Nanobody variants against a Lactococcus prophage protein

The target is a prophage protein from Lactococcus: MDYTEFRKYVEENTRAQGKFLEKATVYLLDKNASRKLAAKWPDSRIEKEANKMWDMNISGAFTNVAEGIKNAENKPRFHNHEEQVSYWINFMNEYEFLENFTDGIDDMEFE

The starting nanobody, numbered sequentially along its chain, is: EVQLVESGGGLVKPGGSLRLSCAASGFTLEPILDAWFRQAPGKEREFVSKISRNGSTSYADSVKGRFTISRDNAKNSLYLQMNSLRAEDTAVYYCARITLEEGEVKIIWGQGTLVTVSS

Structure prediction before any mutation:
């Protein structure tokens, strides 16, 4: 899988994006409420920042899975892209990656 | 195209109750969160309560046990039941909807409804 495919797969097959953006947006709005008037962020900046936080999180997840596959013992040779994609999906299922990533959002601390 | 309109604000004595409503008009394809915020005179807007898409609720410590958030999806409406009201609850109350549109978050605010708690 490349990054675009991985990101789309996670976003379409889990509630991770919505769960993350819910938590991140509430955090940013609450933090913004504590800012002095001259330092307030407009809503558009809060929206962009929440999306950037998700971009960074899903990019890190991609790197973690890619590293896990790179370091896997007895990795097969792929004859086409579809075989590679299937290997990624099976790898993620075997290690319960999607479930652990989605559940891990509950414990995230933003700072 | 989505608009949020709050109603149900008014004057109430300490210890009283009020029920706020927030009607959503237009289409929201993938709402992820509905929330209430409030802004007291001379103070900053603060979080009050949220309800996620799956129905999970959360409350600011200052309102926990006194306020109840709910949603009626058939009416596309959000509610805040406020009991045991105190003078410190005096504020303009805003509903907010957080949506996911084409992979990007968007925040939609209502105009606000005034709640005054006074003797």
């Amino acid at each position: 899988m490349d990054y675009t495919e991985f990101r789309k797969y996670v976003e379409e097959n889990t509630r991770a994006q919505g769960k993350f953006l819910e938590k991140a947006t509430v955090y940013l709005l609450d933090k913004n409420a504590s800012r002095k008037l001259a330092a307030k962020w407009p809503d558009s900046r809060i929206e962009k920042e929440a999306n950037k936080m998700w971009d960074m999180n899903i990019s890190g997840a991609f790197t973690n899975v890619a590293e896990g596959i790179k370091n896997a013992e007895n990795k097969p040779r792929f004859h086409n892209h579809e075989e590679q994609v299937s290997y990624w999906i099976n790898f993620m299922n075997e290690y319960e990656f999607l479930e652990n990533f989605t559940d891990g959002i509950d414990d995230m601390e933003f700072e | 195209e989505v608009q949020l309109v709050e109603s149900g604000g008014g004057l109430v004595k300490p210890g009283g109750s009020l029920r706020l409503s927030c009607a959503a008009s237009g289409f929201t394809l993938e709402p992820i969160l509905d929330a209430w915020f409030r802004q007291a005179p001379g103070k900053e807007r603060e979080f009050v309560s949220k309800i996620s898409r799956n129905g999970s609720t959360s409350y600011a410590d200052s309102v926990k046990g006194r306020f109840t958030i709910s949603r009626d999806n058939a009416k596309n409406s959000l509610y805040l039941q406020m009991n045991s009201l105190r003078a410190e609850d005096t504020a303009v109350y805003y509903c907010a909807r957080i949506t996911l549109e084409e992979g990007e978050v968007k925040i939609i605010w209502g105009q606000g409804t005034l709640v005054t708690v006074s003797s």

All structures and binding effects described here are computed predictions, and none is a measurement.

1. The binder's CDR3 residues Gly103 and Val105 make backbone hydrogen bonds to the target's Gln17 and Asn51, respectively, and the valine rests against target Glu47 and Asn51. Would Gly103 to Met with Val105 to Ala loosen the grip? Yes, the predicted grip loosens, and the starting design remains the parent, the best so far. No reliable bound structure emerges. Lost glycine flexibility or lost valine packing could be responsible.

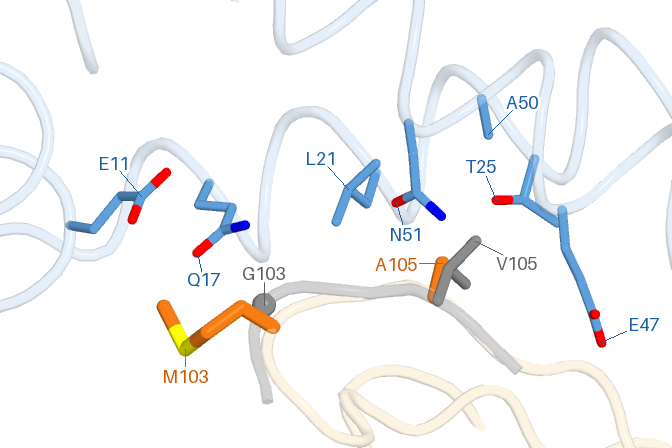
Val105 to Ala and Gly103 to Met, with old side chains gray, new ones orange, and target residues, including Gln17, Glu47 and Asn51, blue. In every panel, a dashed line is a polar contact in that particular model; some don't hold up in repeat predictions, and the text doesn't count them.

2. Leu33 in CDR1 lies against the target's Glu22, and Val105 against its Glu47 and Asn51. Would I regret ordering Leu33 to Asn with Val105 to Tyr? Probably, since predicted binding worsens, and the parent stays. The candidate's placement on the target is uncertain. Tyrosine may be too bulky here, but its effect cannot be separated from the asparagine's.

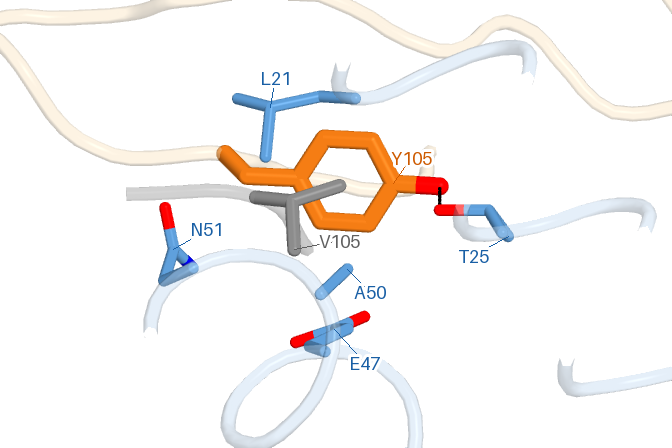
Val105 to Tyr, with the target's Leu21, Thr25, Glu47 and Asn51.

3. In CDR3, Ile98 contacts the target's Thr25, while Glu104 only grazes its Asn51. Should Ile98 to Leu with Glu104 to Lys be avoided? No, predicted binding improves greatly, and this candidate becomes the parent. Leu98 keeps the Thr25 contact, and Lys104 settles against Asn51. The binder's Ile32 shifts from target Leu21 to Gly18, and its Val105 picks up Leu21. Leucine may fit the helix better, and lysine may suit this acidic target, but neither can be credited alone.

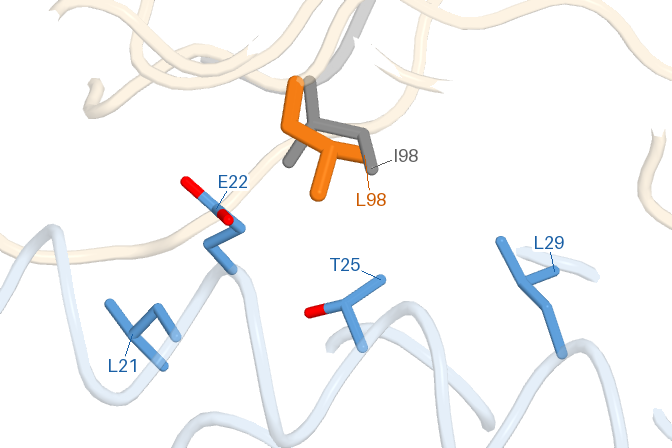
Ile98 to Leu, with the target's Leu21, Glu22, Thr25 and Leu29.

4. The binder's Leu98 now sits against the target's Thr25. Leu98 to Arg: keep or toss? Toss, because predicted binding is far worse. No dependable complex is modelled. A long, charged side chain probably fits poorly where leucine lies close against the helix.

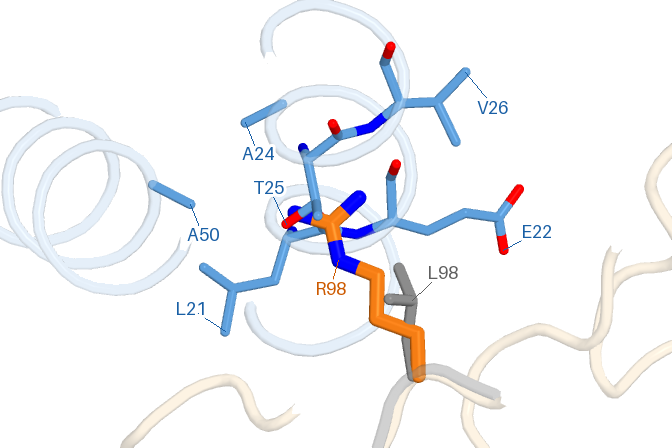
Leu98 to Arg laid onto the parent's pose, with the target's Leu21, Glu22, Thr25 and Val26.

5. Ser52 in CDR2 hydrogen-bonds to the target's Glu22. Ile107 in CDR3 touches target Thr25, Ile46 and Glu47, and its backbone bonds to that glutamate. What do Ser52 to Arg and Ile107 to Pro do to complex formation? It is predicted to be strongly disfavored, so the parent stays. The new contacts are uncertain. Proline lacks an amide hydrogen and could break the backbone bond, although the arginine may also contribute.

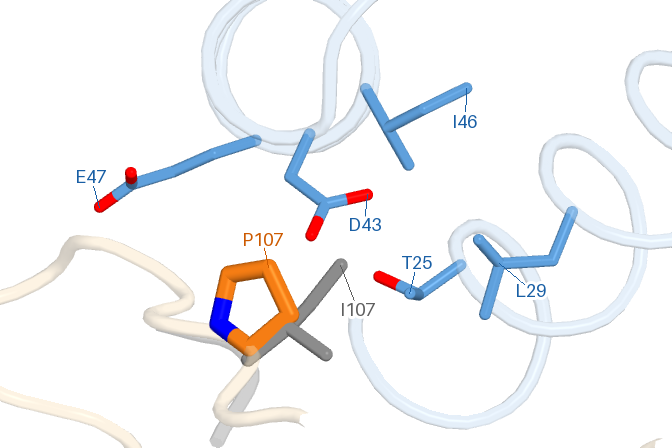
Ile107 to Pro, with the target's Thr25, Leu29, Ile46 and Glu47.

6. The binder's Leu33 touches target Glu22, while its Val105 meets target Leu21 and Glu47 and makes a backbone bond to Asn51. Would Leu33 to Arg with Val105 to Thr lose grip? Yes, the modelled grip loosens sharply, and the parent is retained. The candidate finds no convincing position on the target. Threonine's hydroxyl may be unwelcome beside a leucine, or arginine may crowd the interface.

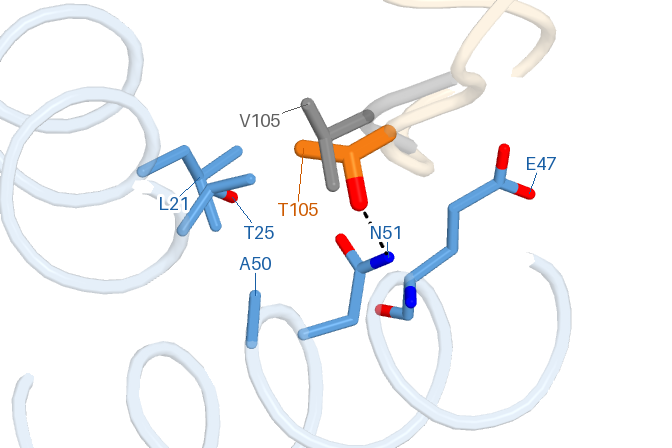
Val105 to Thr, with the target's Leu21, Thr25, Glu47 and Asn51.

7. Given that the binder's Leu98 rests on the target's Thr25, would I regret ordering Leu98 to Val? Probably, as predicted binding falls a long way, and leucine stays. Valine still touches Thr25. The binder's Ile32 moves from target Gly18 back to Leu21, and its Leu33 and Lys50 reach target Val26. These contacts do not explain so large a loss, though a shorter side chain that branches near the backbone may seat the binder differently.

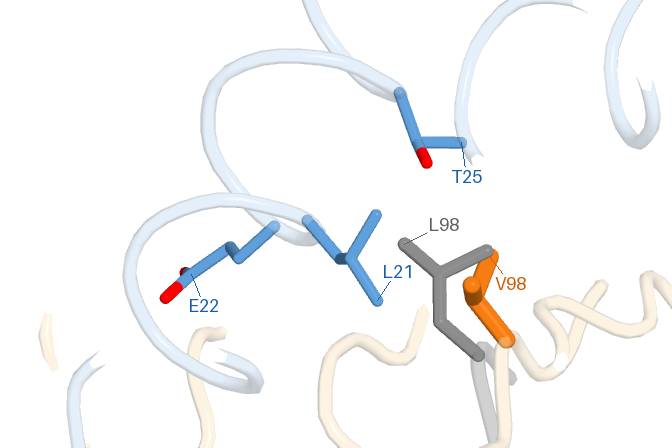
Leu98 to Val, with the target's Leu21, Glu22 and Thr25.

8. The binder's Leu29, in CDR1, has no consistent contact with the target. Should Leu29 to Thr be avoided? No, it boosts predicted binding and is carried into the new parent. Threonine makes no lasting contact either, so the interface offers no explanation. An indirect effect on the loop's shape is possible.

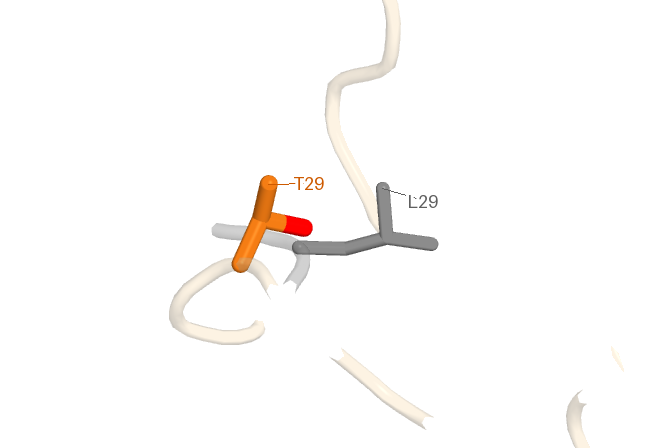
Leu29 to Thr in the binder, with no target residue near enough to be drawn.

9. Leu33 in CDR1 leans on the target's Glu22, while Asn54 in CDR2 has no regular partner on the target. Leu33 to Gly with Asn54 to Asp: keep or toss? Keep, because predicted binding improves, making this the parent. Gly33 only brushes Glu22, and Asp54 still lacks a partner. Elsewhere, the binder's Ile32, Phe37 and Phe47 gain contacts with the target's Leu21, Leu29 and Val26, respectively. Removing the leucine may let these hydrophobic surfaces meet, though the aspartate's share is unknown.

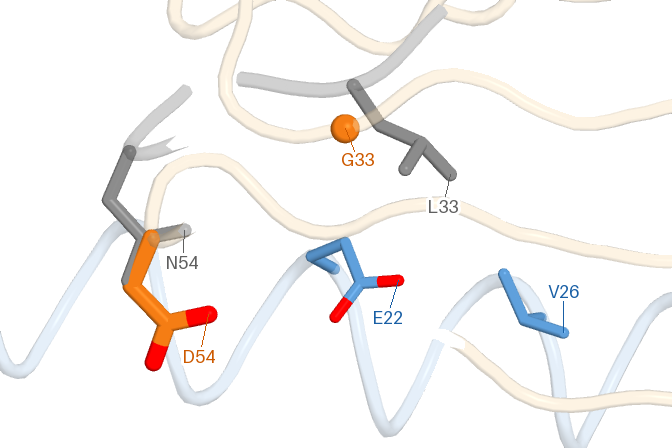
Leu33 to Gly and Asn54 to Asp, with the target's Glu22 and Val26.

10. The binder's Ser52 hydrogen-bonds to target Glu22, and its Val105 lies against target Leu21 and Glu47. How do Ser52 to Arg and Val105 to Thr affect complex formation? It is predicted to be disfavored, and the parent stands. Arg52 presses against Glu22 and forms a salt bridge with it. Thr105 retains the backbone bond to target Asn51 but trades Leu21 and Glu47 for target Thr25. The new salt bridge may not repay the lost valine packing, or the arginine's bulk may carry its own cost.

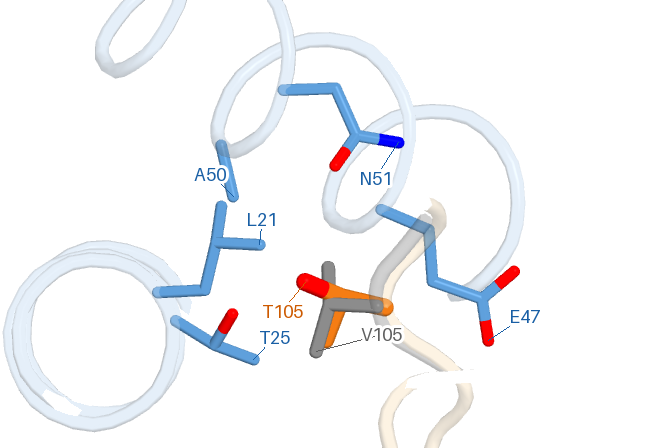
Val105 to Thr, with the target's Leu21, Thr25, Glu47 and Asn51.

11. The binder's Ser52 bonds to target Glu22, and its Leu98 touches both that glutamate and target Thr25. Would Ser52 to Glu with Leu98 to Tyr weaken the grip? Yes, the predicted grip is far weaker, and neither replacement is kept. Glu52 puts a negative charge beside Glu22, while Tyr98 spreads across target Glu22, Thr25 and Val26. The binder's Ile32, Phe47 and Lys50 lose their respective contacts with target Leu21, Asp30 and Val26. Charge repulsion and a wedging aromatic ring are both plausible causes.

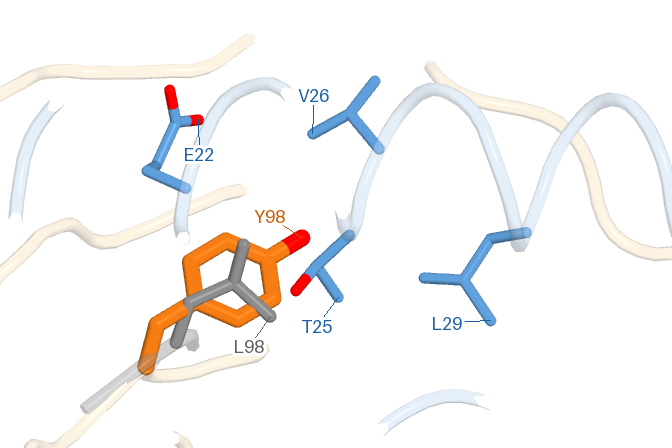
Leu98 to Tyr, with the target's Glu22, Thr25, Val26 and Leu29.

12. Arg53 in CDR2 lies against the target's Arg15, bringing two positive charges together. Would I regret ordering Arg53 to Glu? Not really, since predicted binding is about the same, and the parent stays. Glu53 forms a salt bridge with Arg15. Water may screen these charges enough that turning repulsion into attraction matters little.

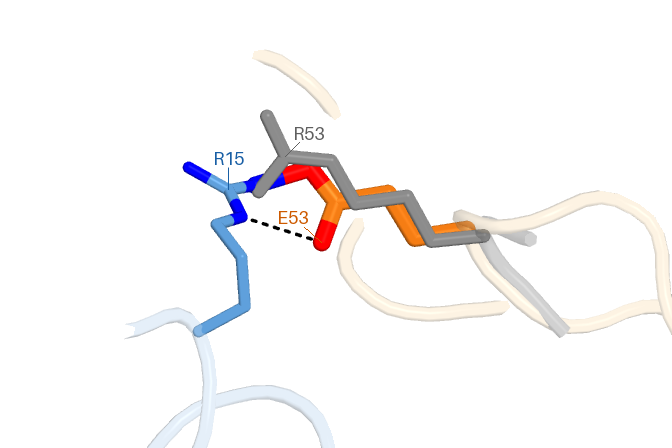
Arg53 to Glu, with the target's Arg15.

13. The binder's Val105 nestles against target Leu21 and Glu47, with its backbone bonded to target Asn51. Should Val105 to Trp be avoided? Yes, predicted binding drops steeply, so valine remains. No trustworthy bound arrangement is found. Because this replacement comes alone, it suggests that the space between the target's helices cannot take such a large ring.

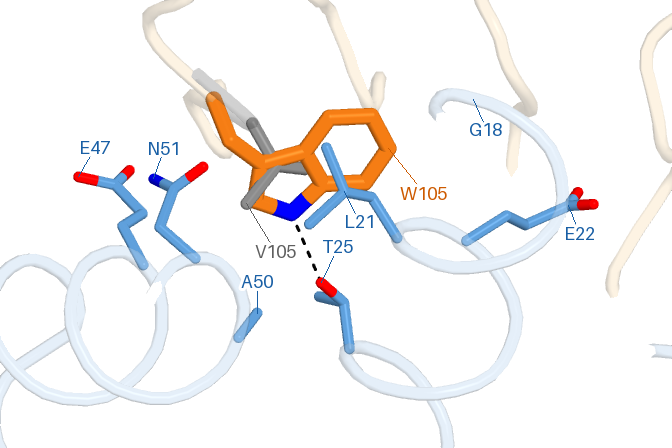
Val105 to Trp, with the target's Leu21, Thr25, Glu47, Ala50 and Asn51.

14. In CDR1, Glu30 forms a salt bridge with the target's Arg15, and Ile32 covers its Gly18, Leu21 and Glu22. Glu30 to Tyr with Ile32 to Glu: keep or toss? Either would do, as predicted binding hardly moves, and the parent is left as it is. Tyr30 has no stable contact, but Glu32 takes over the Arg15 bridge and still touches Gly18 and Glu22. The binder's Phe47 adds a backbone hydrogen bond to target Asp30. The gains and losses may simply cancel.

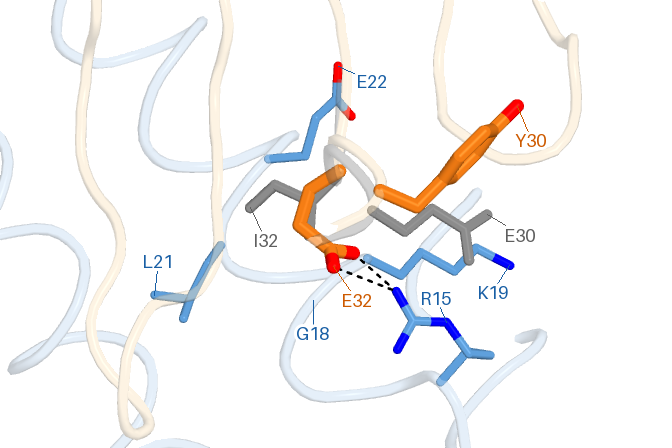
Ile32 to Glu and Glu30 to Tyr, with the target's Arg15, Gly18, Leu21 and Glu22.

15. In CDR3, Leu98 contacts the target's Glu22 and Thr25, and Lys104 contacts its Asn51. What happens to complex formation with Leu98 to Glu and Lys104 to Tyr? It is predicted to be heavily disfavored, and the parent is unchanged. The candidate cannot be placed reliably. Adding an acid near Glu22 while removing a positive charge probably suits this acidic surface poorly, though the two effects are not separated.

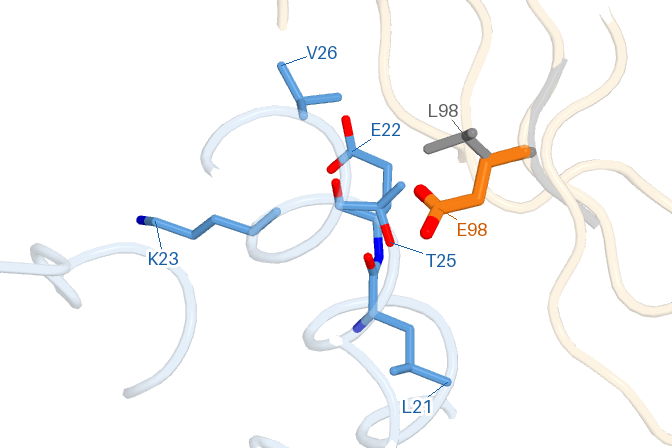
Leu98 to Glu laid onto the parent's pose, with the target's Leu21, Glu22, Thr25 and Val26.

16. Lys50 in CDR2 runs along the target's Glu22 and Val26, forming a salt bridge with the glutamate. Would Lys50 to Tyr cost the binder its grip? Yes, the computed grip loosens greatly, and lysine stays. Tyrosine touches both residues but offers a hydrogen bond in place of the salt bridge. The binder's Phe47 loses target Val26 and Asp30, and its Ile32 loses target Gly18, although its Trp109 gains packing against target Asp43. Both the missing charge and the ring's bulk probably matter.

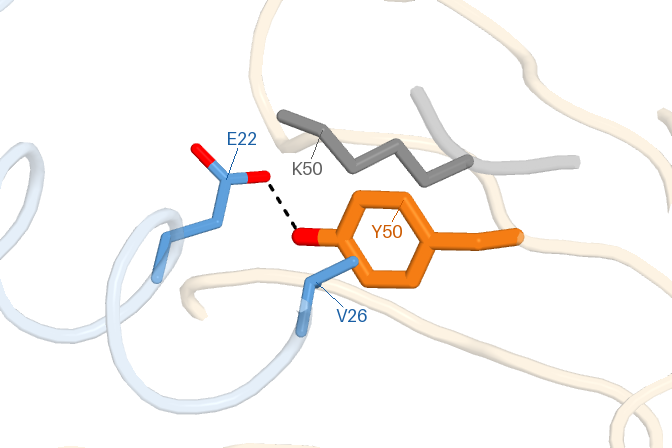
Lys50 to Tyr, with the target's Glu22 and Val26.

The best design overall is candidate 9, predicted to bind far better than the start and modelled with a confident interface. It carries Leu29 to Thr, Leu33 to Gly, Asn54 to Asp, Ile98 to Leu and Glu104 to Lys.

Its sequence is: EVQLVESGGGLVKPGGSLRLSCAASGFTTEPIGDAWFRQAPGKEREFVSKISRDGSTSYADSVKGRFTISRDNAKNSLYLQMNSLRAEDTAVYYCARLTLEEGKVKIIWGQGTLVTVSS

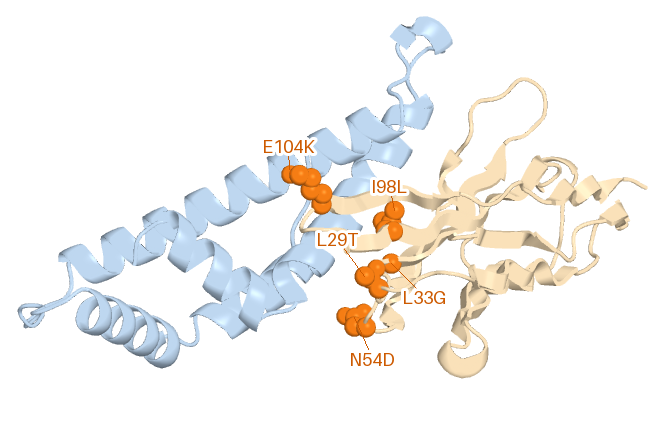
The whole final complex, with the target pale blue, the binder pale orange, and side chains that differ from the start as orange spheres.

What does this target want from a binder? The predictions favor closely fitting aliphatic side chains in CDR3: Leu98 against target Glu22 and Thr25, Val105 against target Leu21 and Glu47, and Ile107 between the target's helices. Backbone hydrogen bonds from binder positions 103, 105 and 107 tie the loop to target Gln17, Asn51 and Glu47. The framework's Phe37, Phe47 and Trp109 cover the patch around target Val26 and Leu29, though they are never varied.

Among polar contacts, the predictions favor the binder's Lys50 paired with target Glu22, with binder Ser52 bonded alongside. The binder's Glu44 and Lys106 add untested salt bridges to target Lys40 and Glu47, whereas adding or moving a bridge to target Arg15 changes little. Thr29 is also favored in the binder, as are Gly33 with Asp54 and Leu98 with Lys104, each introduced as a pair.

The predictions argue most directly against arginine or valine at binder position 98, tryptophan at 105 and tyrosine at 50. On the weaker evidence of paired replacements, they also discourage proline at 107, acids facing target Glu22, and the other substitutes tried for the binder's Ser52, Leu98 and Val105.